Sequence edits to a nanobody designed against a Burkholderia GYD domain-containing protein

The target is a GYD domain-containing protein from an unclassified Burkholderia, possibly one domain of the full protein.

Target sequence: MPTFVRLTRLSPDAVKTPEKLAELEHRAVHRLQKTCGQIEWLHNFALMGRYHYLDIFTAPDLDTAFRISAGMRTLGHASVEVFPALEWKAFKALVASID

Starting binder, a 126-residue nanobody (VHH): EVQLVESGGGLVQAGDSLRLSCTASGRTSSAFVVAWFRQAPGKEREFVSVINRNNGRTDYADSVRGRFSISADSAKNTVYLQMNSLKPEDTAVYYCAVARIWGRRGIREPDLYLHWGQGTQVTVSS

Folding the sequences together gives this model.
């Protein structure tokens, strides 16, 4: 399954009640599993910079990865950046096969 | 729809062992998280154990840690709960449940789980 990296920045209002945002995300992800394949959170880090959270997860496709994150954007209290990612070993193999 | 069938429940004496089985049928390959919960009369369902079938990671409630062991047989699409050193407090209906999410919070919470078995009764007499 493809891997995604997500960086999240909370607005000042959302930083005051981060538990509420986490609960809403949990409910959204729970609903998505009814219609999607596997979702596996590999790492979840809090950050002390311009971004507040770093999440690394697997999902079956890009649509699912976007739908996990779209709810946070529609809350109006967070911006998210989502990156498809390859492990370095897999990326090297891909580059070697380009010929 | 996924169907889950528990088996292996029964009446035993304190100190005895039982092995519960949870077999999934239908299109179950995408549900890689399998948990056991139990519900005693007059109580809420409580978490017992969980396994991630992709990598074999497990977790246990403190009340059963060291006595119960969860395992999976991917060839048979079956998850087992080995229950050793049973106590009267373990008396309950045991349910298996499945989910497609691992990580973050909530693997111990019943509302994460998509599908539930009908349950199997375990009774431990003193």
């Amino acid at each position: 399954m493809p891997t995604f990296v997500r960086l999240t920045r909370l607005s000042p209002d959302a930083v005051k009640t981060p538990e509420k945002l986490a609960e809403l995300e949990h409910r959204a992800v729970h609903r998505l599993q009814k219609t999607c394949g596997q979702i596996e959170w590999l790492h979840n880090f809090a950050l002390m910079g311009r971004y507040h959270y770093l999440d690394i997860f697997t999902a079956p496709d890009l649509d699912t990865a976007f739908r996990i994150s779209a709810g946070m954007r529609t809350l109006g209290h967070a911006s998210v950046e989502v990156f498809p990612a390859l492990e370095w070993k897999a990326f090297k193999a891909l580059v070697a096969s380009i010929d | 729809e996924v169907q889950l069938v528990e088996s292996g429940g029964g009446l035993v004496q304190a100190g005895d062992s039982l092995r519960l089985s949870c077999t999934a049928s239908g299109r179950t390959s995408s549900a890689f998280v399998v948990a056991w919960f139990r519900q005693a009369p007059g109580k809420e369902r409580e978490f017992v154990s969980v396994i991630n079938r992709n990598n074999g990671r497990t977790d246990y409630a403190d009340s059963v840690r060291g006595r119960f062991s969860i395992s999976a047989d991917s060839a048979k699409n079956t998850v087992y709960l080995q229950m050793n050193s049973l106590k009267p407090e373990d008396t309950a209906v045991y349910y298996c449940a499945v989910a497609r999410i691992w990580g973050r919070r909530g693997i111990r919470e019943p509302d994460l789980y998509l599908h539930w078995g009908q349950g199997t009764q375990v009774t431990v007499s003193s």

The site spans a helix carrying target Glu25 to Lys34, a loop from Cys36 to Ile39, and strand residues Glu40, Trp41 and Asn44. Numbering is sequential along each chain and follows no antibody scheme. All structures and changes in binding are computed, not measured. Each mutant is made from the current lead, the best design so far.

Mutant 1. Ser30Ile and Phe32Leu in CDR1 and Arg105Lys in CDR3 are made in the starting design, which has no reliable pose from which to read contacts. Predicted binding deteriorates. The mutant's placement is also uncertain, so contacts offer no explanation.

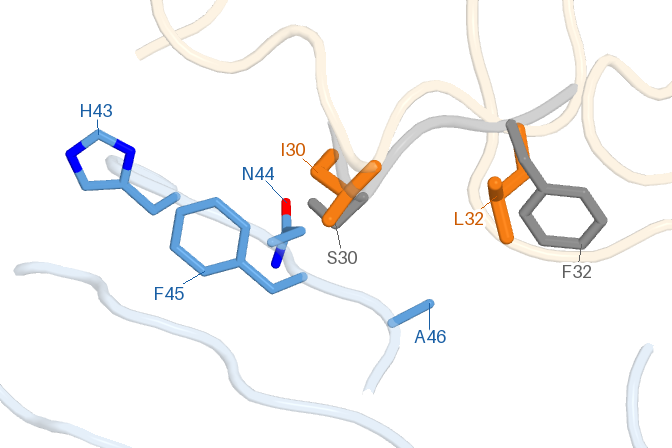
Phe32Leu and Ser30Ile are overlaid near target His43 to Ala46, with old side chains gray, new ones orange and target residues blue. Only one of the repeated predictions is pictured each time, with dashes for its possible hydrogen bonds; only those that persist from model to model count as bonds in the text.

Mutant 2. Asn54Tyr replaces a small CDR2 amide, whose contacts are unknown, with a bulky ring. This mutant is a weaker predicted binder than the current lead. It too lacks a defined pose, leaving the cause open.

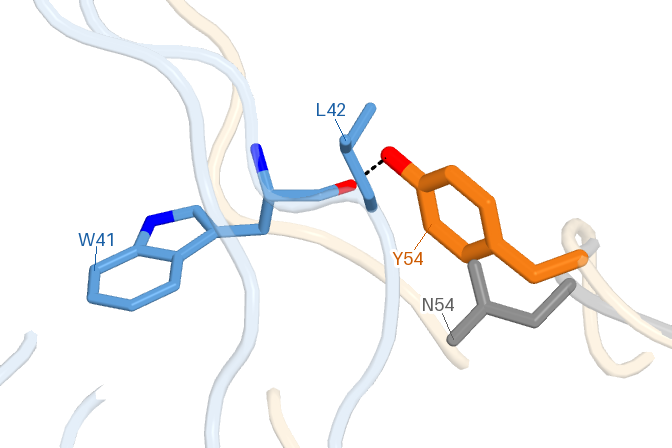
Asn54Tyr is overlaid near target Trp41 and Leu42.

Mutant 3. Arg100Trp exchanges a flexible CDR3 cation, again without assigned contacts, for a flat indole. The edit probably leaves the nanobody binding more tightly, as modelled, and is carried forward. A defined pose emerges: Trp100 rests on target Gln38, while its backbone hydrogen-bonds to Gln33 and to the backbone of Ile39. Arginine could form the same backbone bonds, so the ring may help by settling CDR3 against the target loop.

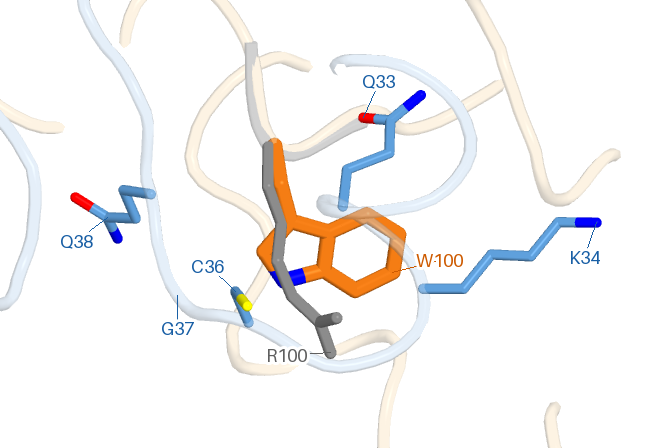
Arg100Trp is shown with target Gln33, Lys34 and Cys36 to Gln38.

Mutant 4. Consider Phe32Leu, Asn52Asp and Leu114His, one edit per CDR. Phe32 lies against target Gln38 and Glu40, Asn52 hydrogen-bonds to Glu40, and Leu114 contacts His30, Gln33 and Lys34. The set greatly worsens predicted binding, and the pose becomes uncertain. An aspartate beside target Glu40 plausibly replaces a hydrogen bond with repulsion, although no edit is isolated here.

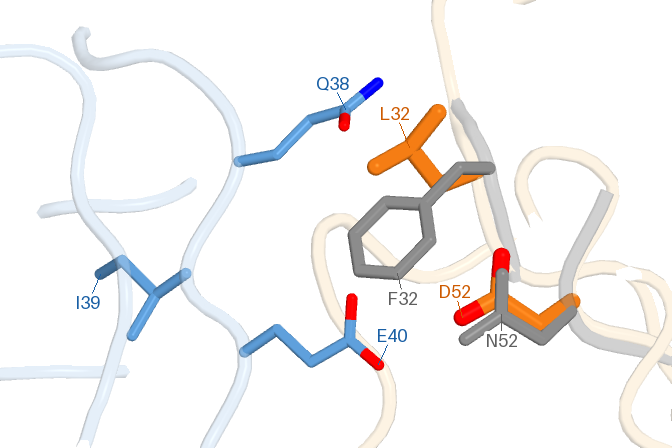
Phe32Leu and Asn52Asp are overlaid near target Gln38, Ile39 and Glu40.

Mutant 5. Arg104Leu and Leu114Tyr both alter CDR3. Arg104 forms salt bridges with target Glu25 and Asp55, touches Trp41 and Asn44, and sits near the like-charged Arg6; Leu114 lies on the helix. Computed binding deteriorates sharply. No dependable pose remains, perhaps because leucine cannot form the salt bridges or tyrosine fits the helix poorly.

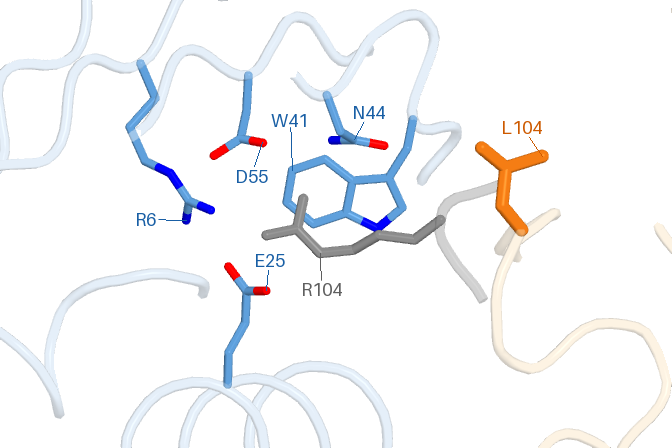
Arg104Leu is overlaid among target Arg6, Glu25, Trp41, Asn44 and Asp55.

Mutant 6. Arg104Ile and Leu114Ser alter the same two positions, together with Asp111Asn, at a CDR3 residue whose backbone hydrogen-bonds to target His30. The result is a weaker predicted binder than the current lead. Its contacts are unresolved; lost charge pairing and reduced helix coverage may both contribute.

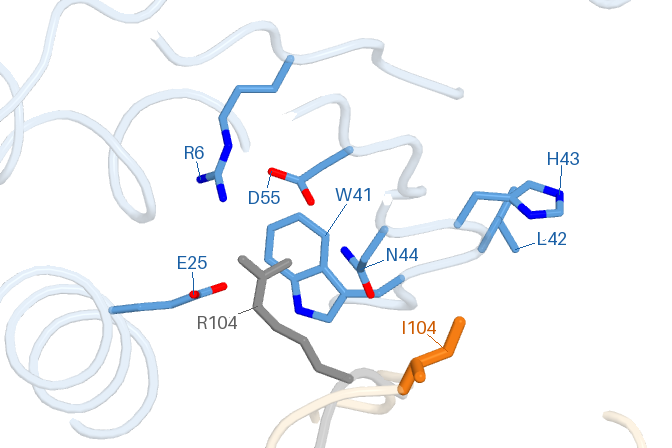
Arg104Ile is shown with target Arg6, Glu25, Trp41 to Asn44 and Asp55.

Mutant 7. Ile101Phe, Gly103Tyr and Leu112Phe add three rings to CDR3. Ile101 contacts target Val29 and Gln33, Gly103 grazes Trp41, and the Leu112 backbone hydrogen-bonds to Gln33. The mutant is predicted to bind more tightly and becomes the current lead. Phe101 nestles among target Leu32, Gln33, Cys36, Ile39 and Trp41. Tyr103 hydrogen-bonds to Glu25 and covers Val29 and Trp41, while Phe112 adds packing against Val29 and Gln33. Elsewhere, binder Arg57 gains a salt bridge to target Glu40, and binder Arg104 leaves Arg6, Glu25 and Trp41. Fuller burial of nonpolar surface is a likely reason, though the three edits share the credit.

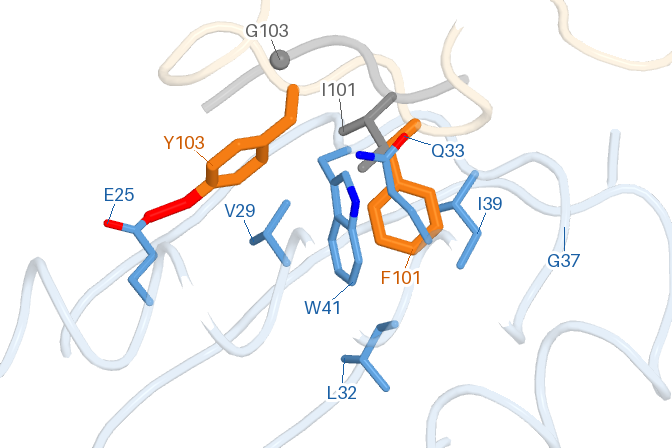
Ile101Phe and Gly103Tyr are shown with target Glu25, Val29, Leu32, Gln33, Ile39 and Trp41.

Mutant 8. Consider Trp102Phe, at a CDR3 residue that pairs its backbone with those of target Ile39 and Trp41 and leans on Glu40. The edit greatly worsens computed binding, and the binder can no longer be placed reliably. The larger indole may be needed to support this strand-like pairing.

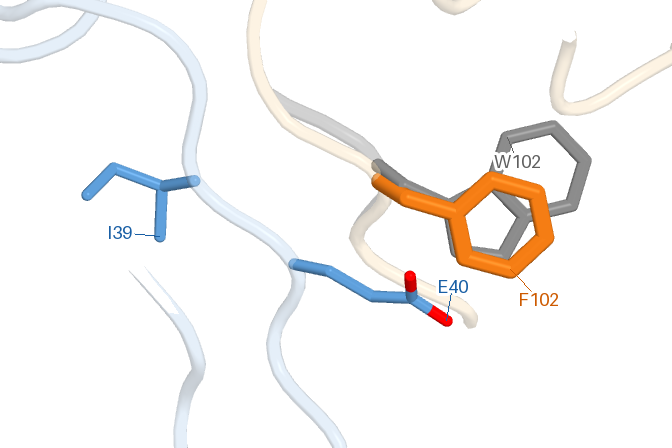
Trp102Phe is shown beside target Ile39 and Glu40.

Mutant 9. Trp102Tyr changes the same pairing residue, alongside Asn54His and Asp111Glu. Asn54 hydrogen-bonds to target Gln38, and Asp111 only brushes His26 and His30. Predicted binding deteriorates steeply. The pose is again undefined, consistent with a single ring being unable to replace Trp102, although the other edits may contribute.

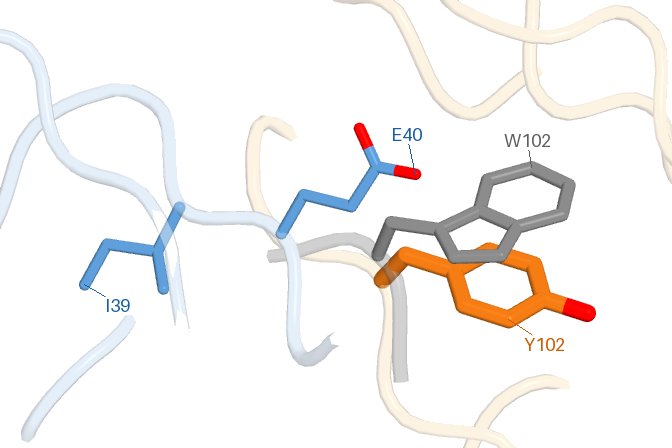
Trp102Tyr is shown beside target Ile39 and Glu40.

Mutant 10. Arg105Tyr replaces a CDR3 residue that forms a salt bridge with target Glu25. The mutant is a stronger predicted binder and becomes the current lead. Tyr105 lies against target Asn44 instead. Exposed salt bridges often contribute little, so ring packing may be worth more here, particularly as binder Tyr103 already engages Glu25.

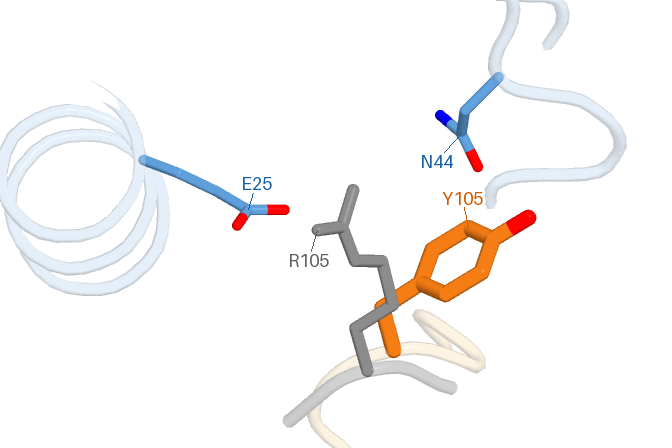
Arg105Tyr is shown with target Glu25 and Asn44.

Mutant 11. Phe112Asp and Leu114His change two residues that together cover target Val29, His30, Gln33 and Lys34. The nanobody is expected to bind far less tightly and has no settled pose. Polar replacements probably give up nonpolar packing along the helix, and burying an aspartate would add a desolvation cost.

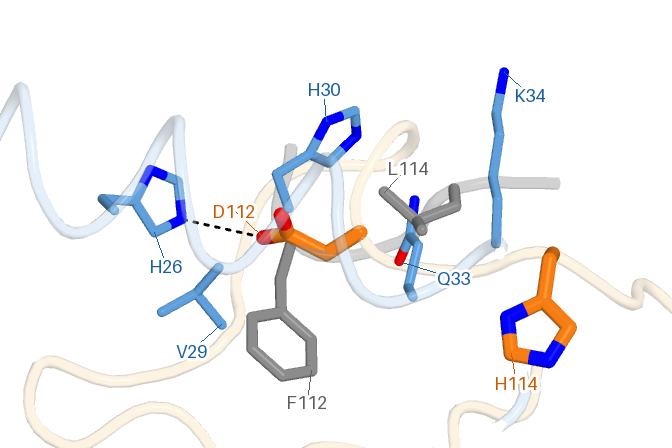
Phe112Asp and Leu114His are shown with target His26, Val29, His30, Gln33 and Lys34.

Mutant 12. Consider Leu114Gln alone, at the contact with target His30, Gln33 and Lys34. It greatly worsens predicted binding and leaves the pose uncertain. Although these target residues are polar, their carbon-rich portions may form a surface better suited to leucine than to an amide.

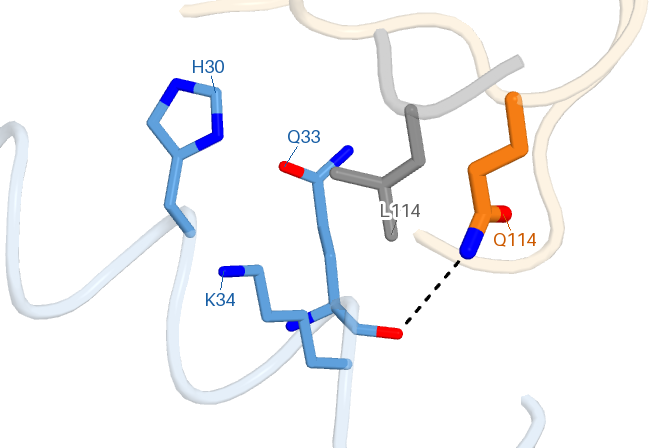
Leu114Gln is shown with target His30, Gln33 and Lys34.

Mutant 13. Phe101Asp replaces the ring seated among target Leu32, Gln33, Cys36, Ile39 and Trp41. Modelled binding deteriorates sharply. Asp101 hydrogen-bonds to the backbone of target Gln38 and Ile39 but no longer reaches Leu32, Cys36 or Trp41, and binder Asn54 loses its bond to Gln38. The new polar contacts apparently cannot repay the lost hydrophobic burial.

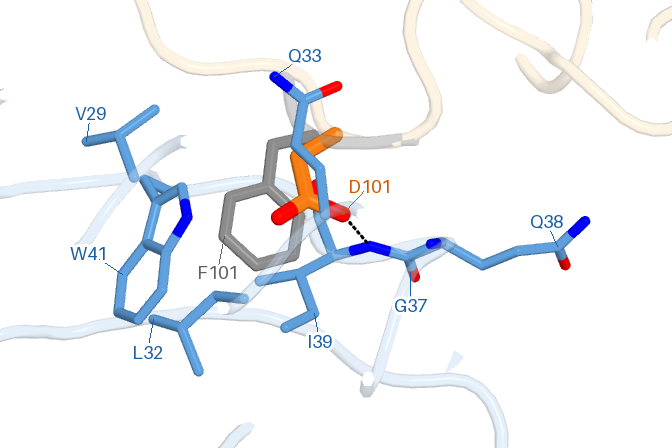
Phe101Asp is shown with target Leu32, Gln33, Gln38, Ile39 and Trp41.

Mutant 14. Phe101Leu alters the same pocket residue, and Arg104Trp replaces an arginine that now hydrogen-bonds to the backbone of target Leu42. This is a much weaker predicted binder than the current lead. Leu101 touches target Val29, Gln33, Ile39 and Trp41 but misses Leu32 and Cys36, while Trp104 finds no consistent partner. Either loss could be responsible.

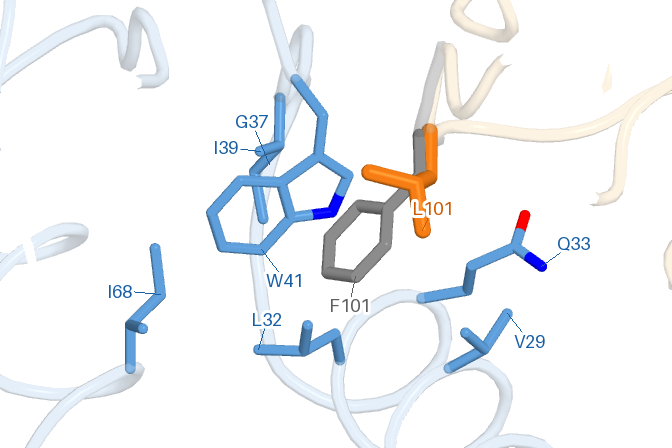
Phe101Leu is shown with target Val29, Leu32, Gln33, Ile39, Trp41 and Ile68.

Mutant 15. Phe101Ile restores the starting residue at the pocket between helix and strand. The computation suggests far looser binding. Ile101 keeps target Leu32, Gln33 and Ile39 but loses Cys36, Trp41 and its backbone bond to Gln33; binder Trp100 also slips off Gly37. This reversion isolates the value of Phe101 and implies that reach and shape matter beyond hydrophobicity.

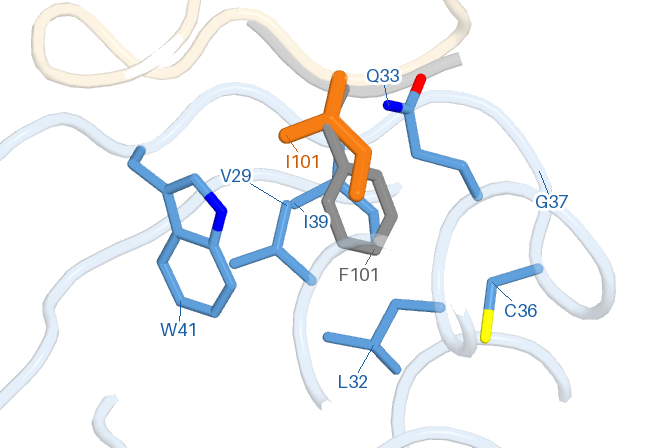
Phe101Ile is shown with target Leu32, Gln33, Cys36, Gly37, Ile39 and Trp41.

Mutant 16. Consider Phe32Asn, where the CDR1 ring covers target Gln38, Ile39 and Glu40. The edit greatly worsens predicted binding, and no reliable pose survives. A small amide probably cannot cover this stretch, which CDR3 also grips.

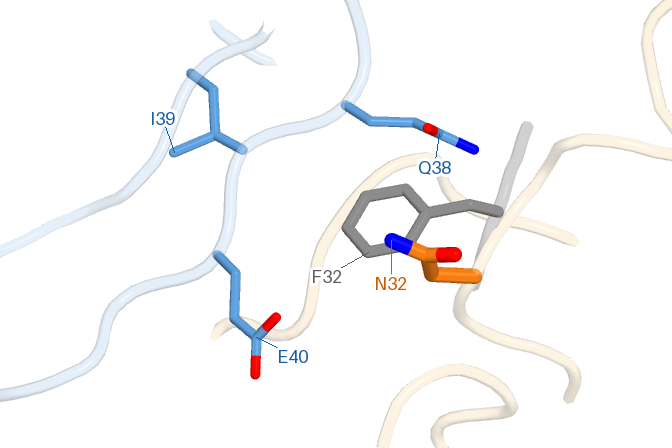
Phe32Asn is shown with target Gln38, Ile39 and Glu40.

Mutant 17. Trp100Asn, Phe101Val and Phe112Tyr change the rings that contact, respectively, target Gly37 and Gln38, the pocket, and Val29 and Gln33. Computed binding deteriorates. Asn100 keeps its backbone bonds but loses the loop packing, Val101 misses Cys36 and Trp41, and Tyr112 retains the earlier contacts. Binder Leu114 also loses target His30 and Lys34. Reduced packing is the likely cause, but the contacts do not clearly explain why the decline is milder than with Phe101Ile.

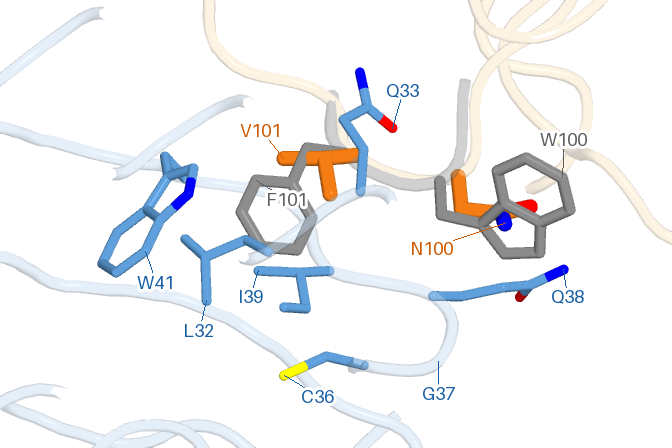
Phe101Val and Trp100Asn are shown with target Leu32, Gln33, Cys36 to Ile39 and Trp41.

Mutant 18. Leu114Phe enlarges the side chain lying on target His30, Gln33 and Lys34. The mutant is a far weaker predicted binder, with no defined pose. Taken with Leu114Gln, this suggests that the position depends on leucine's shape as well as its nonpolar character.

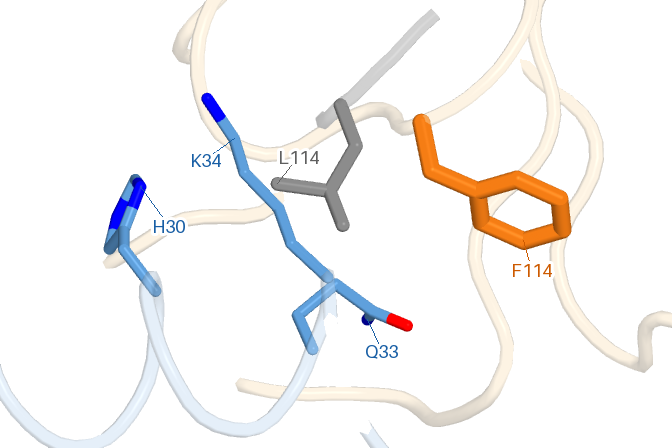
Leu114Phe is shown with target His30, Gln33 and Lys34.

Mutant 19. Arg57Lys in CDR2 accompanies Gly106Leu in CDR3. Arg57 forms a salt bridge with target Glu40, whereas Gly106 has no persistent contact. The edits are predicted to tighten binding and are both kept. Lys57 preserves the salt bridge, and Leu106 settles against target Glu25, His26 and Val29. The added helix coverage is a plausible reason, although neither edit is tested alone.

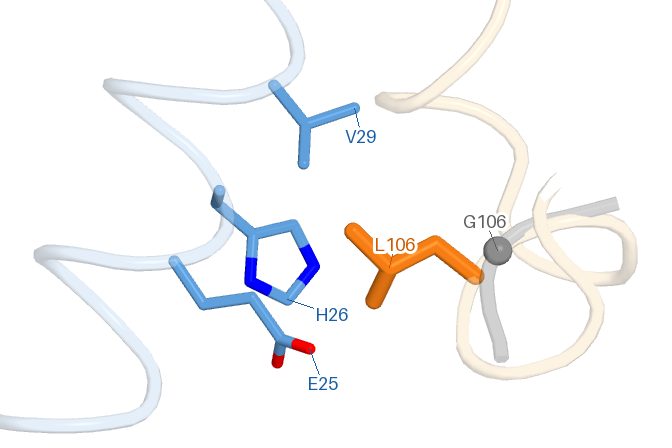
Gly106Leu is shown with target Glu25, His26 and Val29.

Mutant 19 is the best design overall, carrying Arg57Lys, Arg100Trp, Ile101Phe, Gly103Tyr, Arg105Tyr, Gly106Leu and Leu112Phe. Its interface is confidently modelled, and its predicted binding is far better than that of the starting design.

Final sequence: EVQLVESGGGLVQAGDSLRLSCTASGRTSSAFVVAWFRQAPGKEREFVSVINRNNGKTDYADSVRGRFSISADSAKNTVYLQMNSLKPEDTAVYYCAVAWFWYRYLIREPDFYLHWGQGTQVTVSS

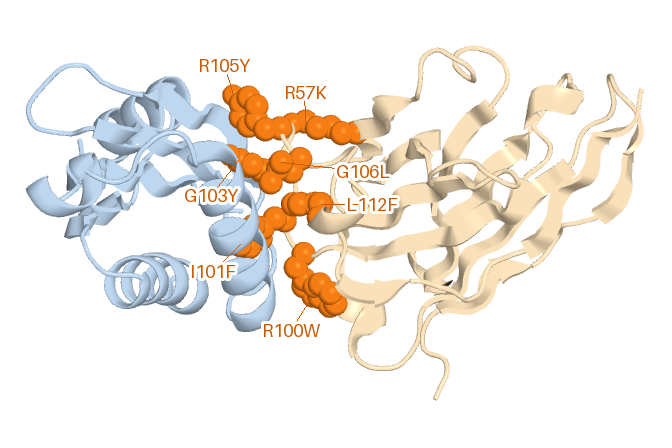
The final complex is shown with the target pale blue, the binder pale orange and the side chains that differ from the start as orange spheres.

Against this target, the predictions favor an aromatic-rich CDR3 that pairs its backbone with target Ile39 and Trp41. Binder Trp100 and Trp102 provide that pairing, and Phe101 between them fills the pocket formed by target Leu32, Cys36, Ile39 and Trp41. The helix is best covered by largely nonpolar side chains, namely binder Leu106, Phe112, Leu114 and Tyr103, the last also hydrogen-bonding to target Glu25. Binder Tyr105 adds a ring against target Asn44. Around target Gln38 and Glu40, the favored arrangement is the binder's Phe32 ring, hydrogen bonds from Asn52, Asn54 and Asn55, and a positive charge at 57. The predictions argue against aliphatic or acidic residues at binder position 101, a smaller ring at 102, a small polar residue at 32, and polar or aromatic replacements for Leu114. Acids at 52 and 112 also look unfavorable, though that evidence comes only from combined edits.